The starting design is a 121-residue nanobody (VHH) modelled against a PqqD family protein from a Clostridiales bacterium. It sits across the target's strands and a neighbouring loop, using all three complementarity-determining regions (CDRs) and part of its framework. Every structure and every effect on binding described here is computed, not measured.

Target: MKIKNGFILSRVGDDMVAVATGELSGEFSNLIVLNSVGTFLWEKLSAEGGADAESLASAVLEEYEIDEKTARADISVFLDRLSAAGILEN

Starting design: EVQLVESGGGLVQPGGSLRLSCAASGRTSGIVRVGWFRQAPGKGRELVASILWNGDHTYYPDSVEGRFTISRDNAKRMVYLQMNSLRAEDTAVYYCAAKVLLDAGRVKTYWGQGTQVTVSS

The predicted pose of the binder on its target:
Amino acid sequence: MKIKNGFILSRVGDDMVAVATGELSGEFSNLIVLNSVGTFLWEKLSAEGGADAESLASAVLEEYEIDEKTARADISVFLDRLSAAGILEN
Amino acid sequence: EVQLVESGGGLVQPGGSLRLSCAASGRTSGIVRVGWFRQAPGKGRELVASILWNGDHTYYPDSVEGRFTISRDNAKRMVYLQMNSLRAEDTAVYYCAAKVLLDAGRVKTYWGQGTQVTVSS
């Protein structure tokens, strides 16, 4: 899984938002607001080669003090949001 | 709340140029993206340009690419649309719109009242 070309992060005040650019911005579509964990996951998904759910879970558990069940649930919700918004590719 | 006020519309001959302005006021710190839309009689609103508030990324549909240029001046809270090589089919009411990040991650689009552009000989 990886972030499609044409989506970038933009800082708005203290918030980080994912926005469409180029042809993808033609609908003036809604934004995805990211918290710190969401920004961390986004960076992993944007890296060369992308990421899978297992590698994201490992990275979150290493970086944050959070139990495995909660981390995996939060990652699943996050990936579902990105997939529903058409942001992810395989 | 964000308020948007367009200005600069008018009557212009084919091939002419016009510059629209959009003044933003109120809670402008949350503006993420600003766009110009137009609506011709009997048609829906059409996006003709957009720009990120905190960046240089722009978008134009094919119908205006190369003729229209969006720009911004964040210090003055202004967004502009330079329209060159105008054609009769560019006749429409032009609206400024801002997509704004609100509290709790909510996003809302604010609209101006519109400014008429008429291209006619």
């Amino acid at each position: 899984m990886k972030i499609k070309n044409g989506f970038i992060l933009s800082r708005v005040g203290d918030d980080m938002v994912a926005v469409a650019t180029g042809e993808l911005s033609g609908e003036f579509s809604n934004l995805i607001v990211l918290n710190s964990v969401g920004t961390f996951l986004w960076e992993k998904l944007s890296a060369e080669g992308g990421a899978d759910a297992e590698s994201l879970a490992s990275a979150v558990l290493e970086e944050y003090e959070i139990d495995e069940k909660t981390a995996r649930a939060d990652i699943s919700v996050f990936l579902d949001r990105l997939s529903a918004a058409g942001i992810l590719e395989n | 709340e964000v308020q948007l006020v367009e200005s600069g519309g008018g009557l212009v001959q084919p091939g002419g140029s016009l510059r629209l302005s959009c003044a933003a006021s109120g809670r402008t710190s949350g503006i993420v993206r600003v766009g110009w839309f137009r609506q011709a009689p009997g048609k829906g609103r059409e996006l003709v340009a957009s720009i990120l508030w905190n960046g240089d990324h722009t978008y134009y549909p094919d119908s205006v690419e190369g003729r229209f240029t969006i720009s911004r001046d964040n210090a003055k809270r202004m967004v502009y649309l330079q329209m060159n090589s105008l054609r009769a089919e560019d006749t429409a009411v032009y609206y400024c719109a801002a997509k704004v990040l609100l509290d709790a991650g909510r996003v809302k689009t604010y609209w101006g009242q519109g400014t008429q552009v008429t291209v006619s000989s």

Numbering is sequential along each chain, with no antibody scheme, and residues belong to the binder unless marked as the target's. Target loop residue Phe28 is surrounded by the binder's Arg33, Phe37, Leu47, Ser50, Ala97 and Lys99. On the strands, target Val12, Val19 and Leu31 offer a hydrophobic surface to the binder's Val32, Leu52, Leu101 and Val107. Each round edits the best design so far, called the incumbent, and is compared with it.

Round 1 makes Gly35→Glu in CDR1 and Leu52→Val in CDR2. The glycine grazes target Phe28, and the leucine rests on target Val19. The pair is predicted to be damaging. No reliable pose emerges, so new contacts are unknown, but a carboxylate may be costly beside the ring, and valine may fall short of the strand.

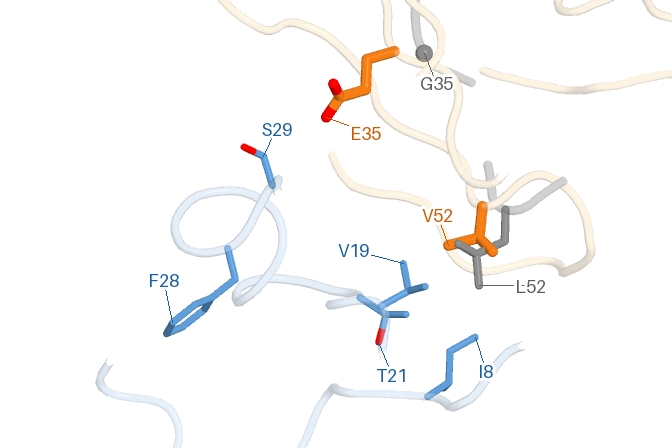
Leu52→Val and Gly35→Glu near target Val19 and Phe28, with old side chains gray, new ones orange and target residues blue. Only one of the repeated predictions is pictured each time, with dashes for its possible hydrogen bonds; a bond that most other predictions lack is treated as absent in the text.

Round 2 combines His57→Phe in CDR2 with Ala97→Ser and Gly105→Ala in CDR3. The histidine meets target Ile8 and Thr21, the alanine meets target Phe28, and the glycine brushes target Val33. Together the edits are predicted to be damaging. The binder's placement is uncertain, and no contact explains the loss.

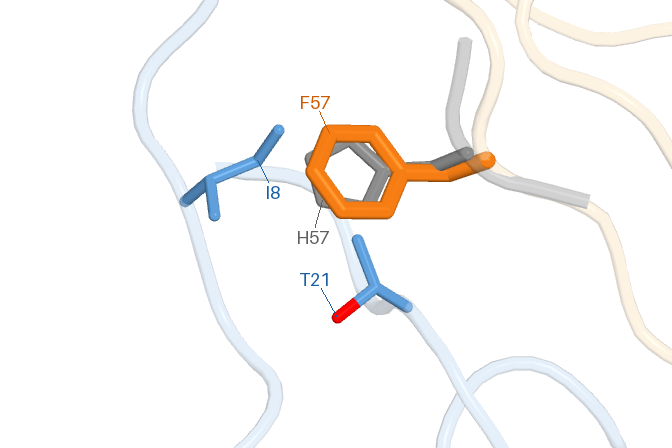
His57→Phe beside target Ile8 and Thr21.

Round 3 tries Val32→Trp, where CDR1 lies against target Val12 and Leu31. This is predicted to be tolerated, with no clear gain, so the incumbent stays. Tryptophan keeps both partners and adds target Val19 and Asn30, while Arg33 gains a hydrogen bond to the backbone of target Ser29. There seems to be room here, but touching more of the target need not improve a design.

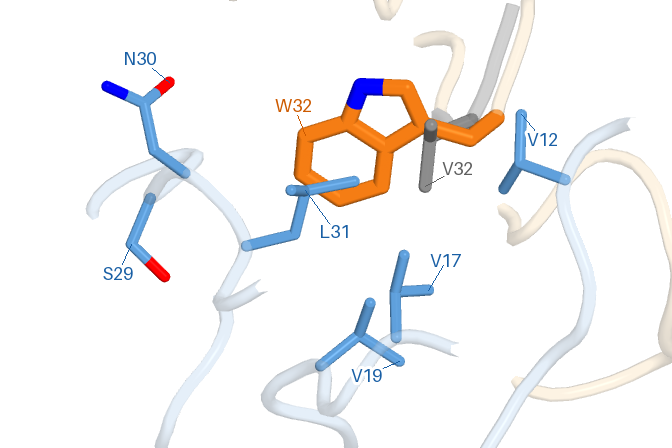
Val32→Trp among target Val12, Val19, Asn30 and Leu31.

Round 4 pairs Ser50→Leu, at a CDR2 contact with target Phe28, and Leu101→Phe, at a CDR3 contact with target Val12 and Asp15. The result is predicted to be severely damaging, and the pose is unresolved. Both edits add bulk where the proteins already meet, so crowding is plausible at either site.

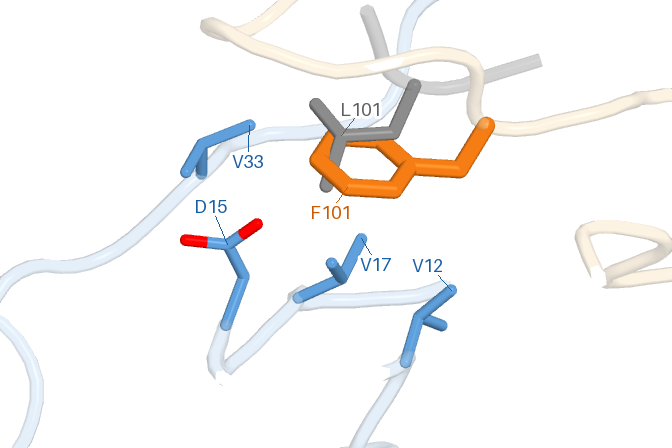
Leu101→Phe with target Val12, Asp15, Val17 and Val33.

Round 5 brings Ser29→Ile, Ile31→Arg and Leu52→Asn. The first two positions, in CDR1, only skim target Val12, whereas Leu52 covers target Val19. This set is predicted to be strongly damaging. There is no dependable structure to consult, though a polar amide would presumably be a poor partner for a hydrophobic strand residue.

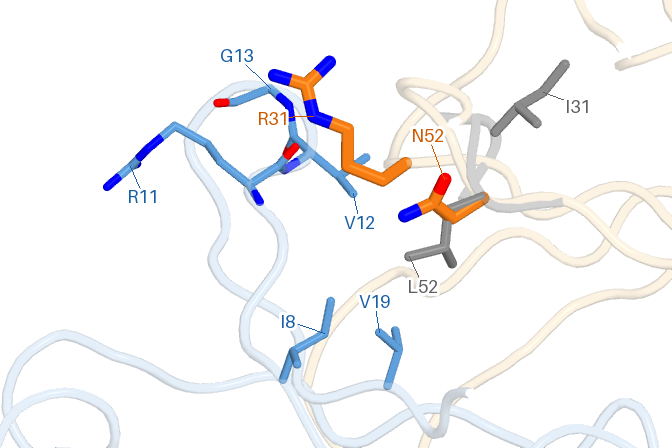
Leu52→Asn and Ile31→Arg, overlaid on the incumbent's pose, near target Val12 and Val19.

In round 6, Arg33→Trp, Ser50→Trp and Lys99→Asn all change neighbours of target Phe28. Arg33 also hydrogen-bonds to the backbone of target Ala20, and Lys99 to target Asn30 and the target Phe28 backbone. The combination is predicted to be damaging, with no settled pose. The indoles may crowd the ring, and the loss of long, flexible hydrogen-bond donors may add to the cost.

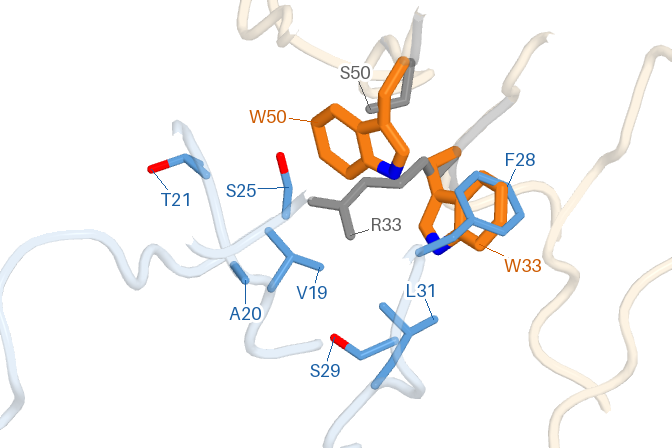
Ser50→Trp and Arg33→Trp, placed on the incumbent's pose, around target Ala20 and Phe28.

Round 7 makes Val32→Met, Gly35→Val and Lys99→Trp. Val32 touches target Val12 and Leu31, Gly35 just reaches target Phe28, and Lys99 runs along the target loop from Phe28 to Asn30. These edits are predicted to be very damaging. The geometry is uncertain, but a branched residue and a rigid indole could both intrude on the loop's space.

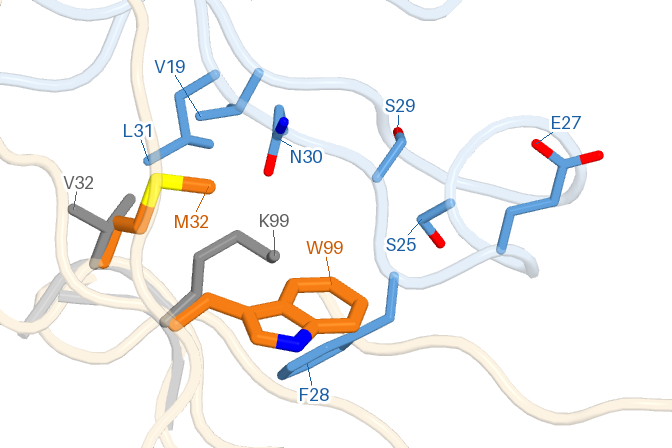
Lys99→Trp and Val32→Met, superimposed on the incumbent's pose, with target Phe28, Ser29, Asn30 and Leu31.

Round 8 edits CDR3 with Ala104→Gly and Val107→Ile. The alanine has no steady partner, and the valine lies on target Leu31. The pair is predicted to be tolerated, but brings no evident benefit and is not kept. Gly104 makes no lasting contact either, while Ile107 extends to target Val33 as well. An extra methyl group apparently fits on this hydrophobic surface.

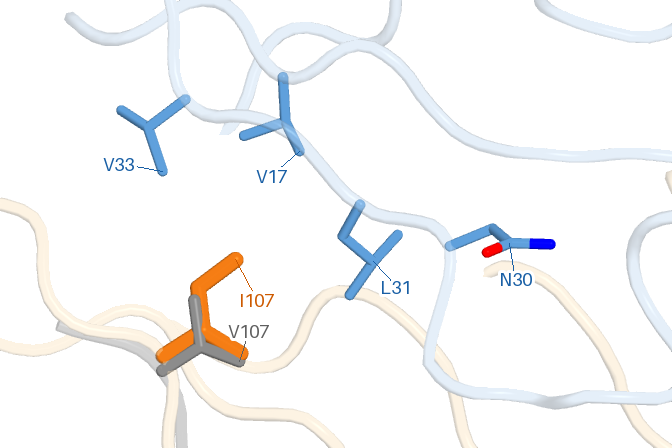
Val107→Ile beside target Leu31 and Val33.

Round 9 introduces Gly35→Trp, Ala97→Leu and Val107→Phe. Gly35 lightly touches target Phe28, Ala97 packs against it, and Val107 contacts target Leu31. The outcome is predicted to be severely damaging, and the binder cannot be placed reliably. Small residues at 35 and 97 may be what leaves room for the target's ring.

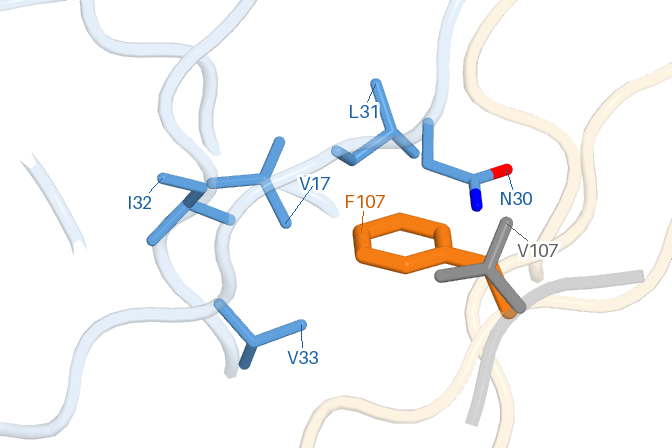
Val107→Phe, overlaid on the incumbent's pose, near target Leu31 and Val33.

Round 10 tests Ile31→Met, Val34→Tyr and Gly105→Ile, whose original residues make only glancing contact with target Val12, Phe28 and Val33, respectively. The trio is predicted to be damaging. No trustworthy pose is available to show why, though residues with little target contact can still shape the CDRs.

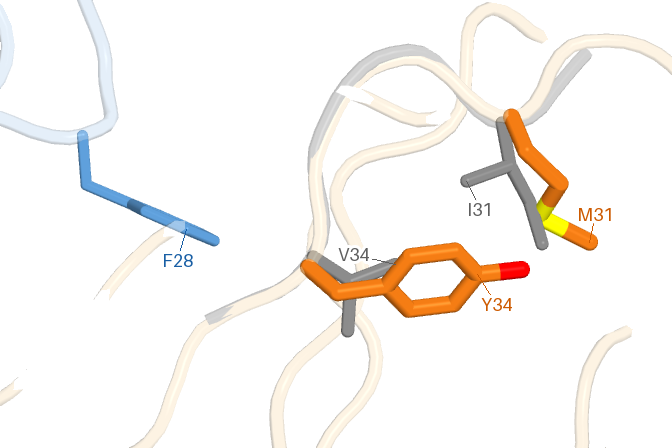
Ile31→Met and Val34→Tyr with target Phe28.

Round 11 couples Val32→Tyr, at the contact with target Val12 and Leu31, to Gly105→Met, at the fringe of target Val33. This is predicted to be damaging and leaves the pose in doubt. Since position 32 accommodates tryptophan, suspicion leans toward replacing the flexible glycine, but neither edit is tested alone.

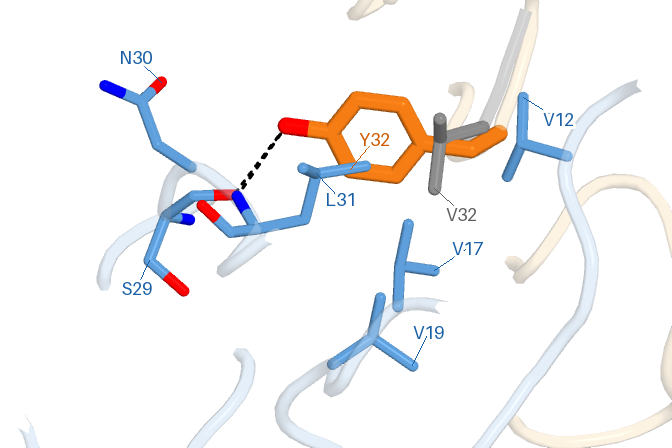
Val32→Tyr among target Val12, Val19 and Leu31.

In round 12, the edits are Arg33→Asp and Leu52→Arg. Arg33 touches target Phe28 and bonds to the target Ala20 backbone, while Leu52 meets target Val19. The pair is predicted to be highly damaging. With no firm pose, chemistry offers only a guess: aspartate cannot donate arginine's hydrogen bond, and a charge at 52 would face a nonpolar surface.

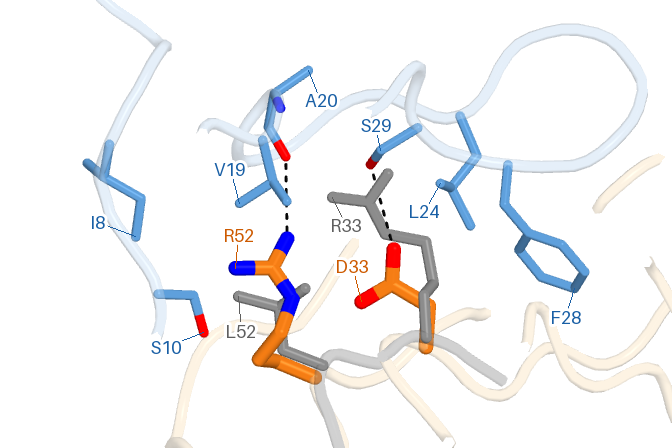
Arg33→Asp and Leu52→Arg near target Val19, Ala20 and Phe28.

Round 13 takes Val34→Tyr alone, at a CDR1 position that scarcely reaches target Phe28. It is predicted to be damaging. Tyrosine's contact is just as faint, while in CDR2 Trp53 gains a hydrogen bond to target Ser10 and Asn54 loses its bond to the target Arg11 backbone. The cost may be indirect, through shifted loops, and may also contribute to round 10.

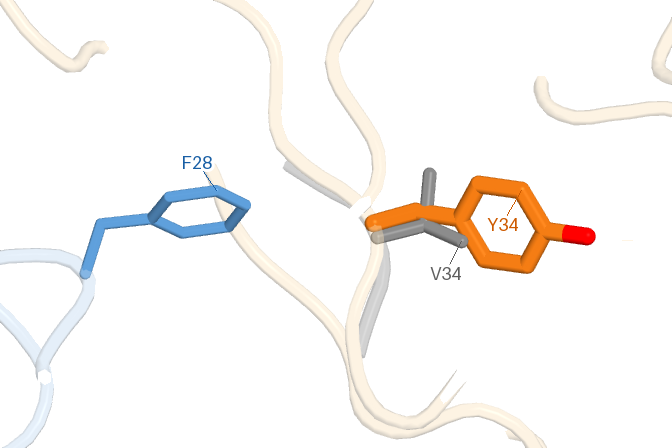
Val34→Tyr beside target Phe28.

Round 14 makes Gly55→Glu in CDR2 and Leu101→Ile in CDR3. The glycine has no consistent contact, and the leucine meets target Val12 and Asp15. The pair is predicted to be advantageous and becomes the incumbent. Glu55 lies against target Ile8 and Ser10, hydrogen-bonding to the serine. Ile101 keeps leucine's partners and adds target Val17 and Val33. A new polar anchor, a better-shaped hydrophobic side chain, or both could account for the gain.

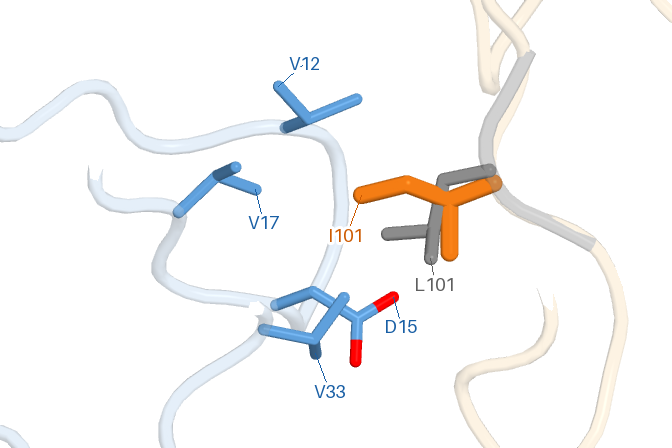
Leu101→Ile with target Val12, Asp15, Val17 and Val33.

Round 15 applies Tyr59→Pro, Ala97→Lys and Val107→Tyr. Tyr59 in CDR2 covers target Gly22 and Glu23, Ala97 meets target Phe28, and Val107 meets target Leu31. The set is predicted to be strongly damaging, without a credible pose. Proline may distort the backbone, and lysine may bring too much length and charge beside the ring.

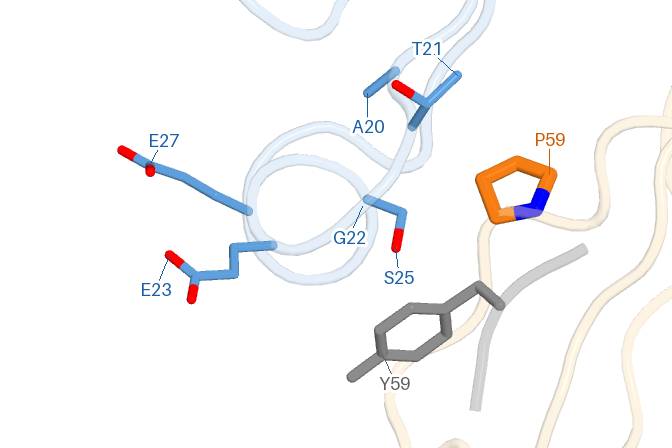
Tyr59→Pro near target Gly22, Glu23 and Ser25.

Round 16 joins Arg33→Trp with Lys99→Phe. Both old residues flank target Phe28; the arginine bonds to the target Ala20 backbone, and the lysine now touches target Ser29 and Leu31. The exchange is predicted to be very damaging. New contacts cannot be assigned, but, as in rounds 6 and 7, rigid rings may substitute poorly for flexible basic chains.

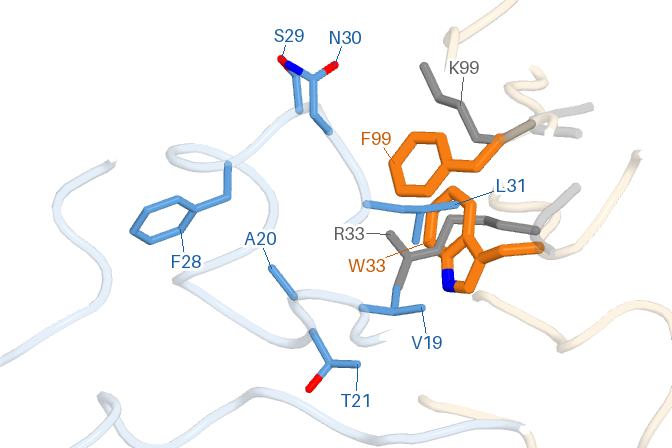
Lys99→Phe and Arg33→Trp around target Ala20, Phe28 and Ser29.

Round 17 comprises Gly35→Pro, Leu52→Tyr and Val107→Pro. The glycine grazes target Phe28, while the leucine and valine rest on target Val19 and Leu31, respectively. This is predicted to be severely damaging. The complex is poorly defined; prolines remove backbone hydrogen-bond donors and might disturb the nanobody's own fold.

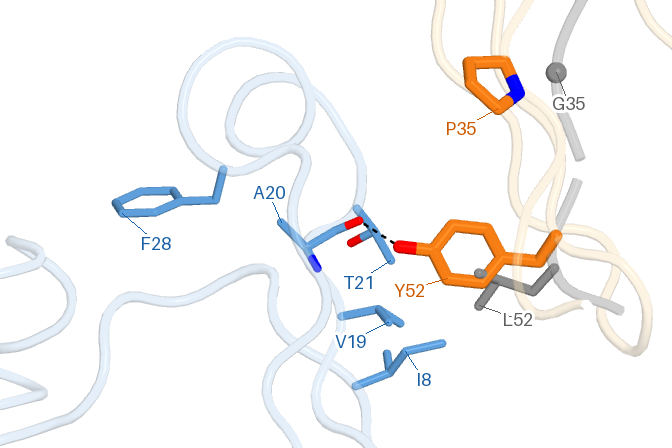
Leu52→Tyr and Gly35→Pro near target Val19 and Phe28.

Round 18 makes Val32→Ile, at the CDR1 contact with target Val12 and Leu31. The edit is predicted to be advantageous and is carried forward. Ile32 packs against target Val17 and Leu31, Lys99 gains a hydrogen bond to target Ser29, and Tyr59 loses touch with target Glu23. Given tryptophan's neutral result, the benefit probably reflects shape more than size.

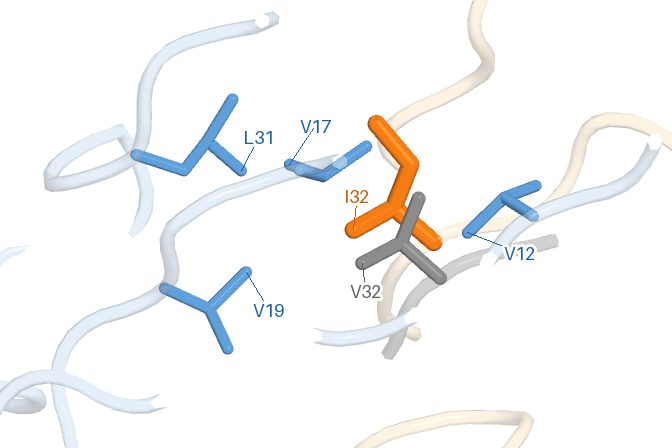
Val32→Ile among target Val12, Val17, Val19 and Leu31.

Round 19 combines Arg33→Lys, Asn54→Trp and His57→Tyr. In the incumbent, Arg33 lies on target Phe28 and bonds to the backbones of target Ser25 and Phe28, Asn54 bonds to the target Arg11 backbone, and His57 touches target Thr21. The set is predicted to be advantageous and is kept. Lys33 retains both interactions with target Phe28, Trp54 trades the hydrogen bond for packing against target Val12, and Tyr57 spans target Ile8 and Thr21. Broader hydrophobic coverage may outweigh the lost bonds, although no single edit can be credited.

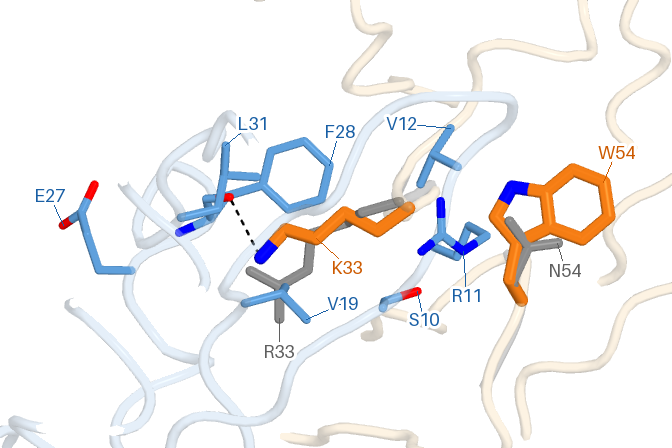
Arg33→Lys and Asn54→Trp with target Arg11, Val12 and Phe28.

The round 19 design is the best overall. It carries Val32→Ile, Arg33→Lys, Asn54→Trp, Gly55→Glu, His57→Tyr and Leu101→Ile, and its confidently modelled interface is predicted to be far better than the starting one.

Final design: EVQLVESGGGLVQPGGSLRLSCAASGRTSGIIKVGWFRQAPGKGRELVASILWWEDYTYYPDSVEGRFTISRDNAKRMVYLQMNSLRAEDTAVYYCAAKVILDAGRVKTYWGQGTQVTVSS

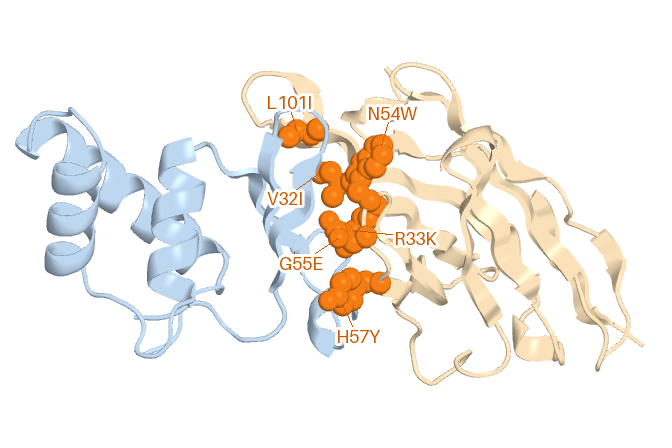
The final complex, with the target pale blue, the binder pale orange and side chains that differ from the start as orange spheres.

Against this target, the predictions favor a binder that encloses target Phe28 without crowding it. Phe37 and Leu47 supply hydrophobic walls, Gly35, Ser50 and Ala97 stay small, and flexible basic residues at 33 and 99 pack against the ring while hydrogen-bonding to its loop. Over the target's strands, they favor aliphatic side chains: isoleucine at 32 and 101, leucine at 52, and valine or isoleucine at 107. In CDR2, the favored combination has aromatics at 54 and 57 and a glutamate at 55 that reaches target Ser10.

The predictions argue against bulk at 35, 50 or 97, aromatics at 33 or 99, tyrosine at 34, polar residues at 52, replacing Gly105, and prolines in the binding surface. Of these warnings, only the one at 34 rests on an isolated edit; the others are inferred from edits made together.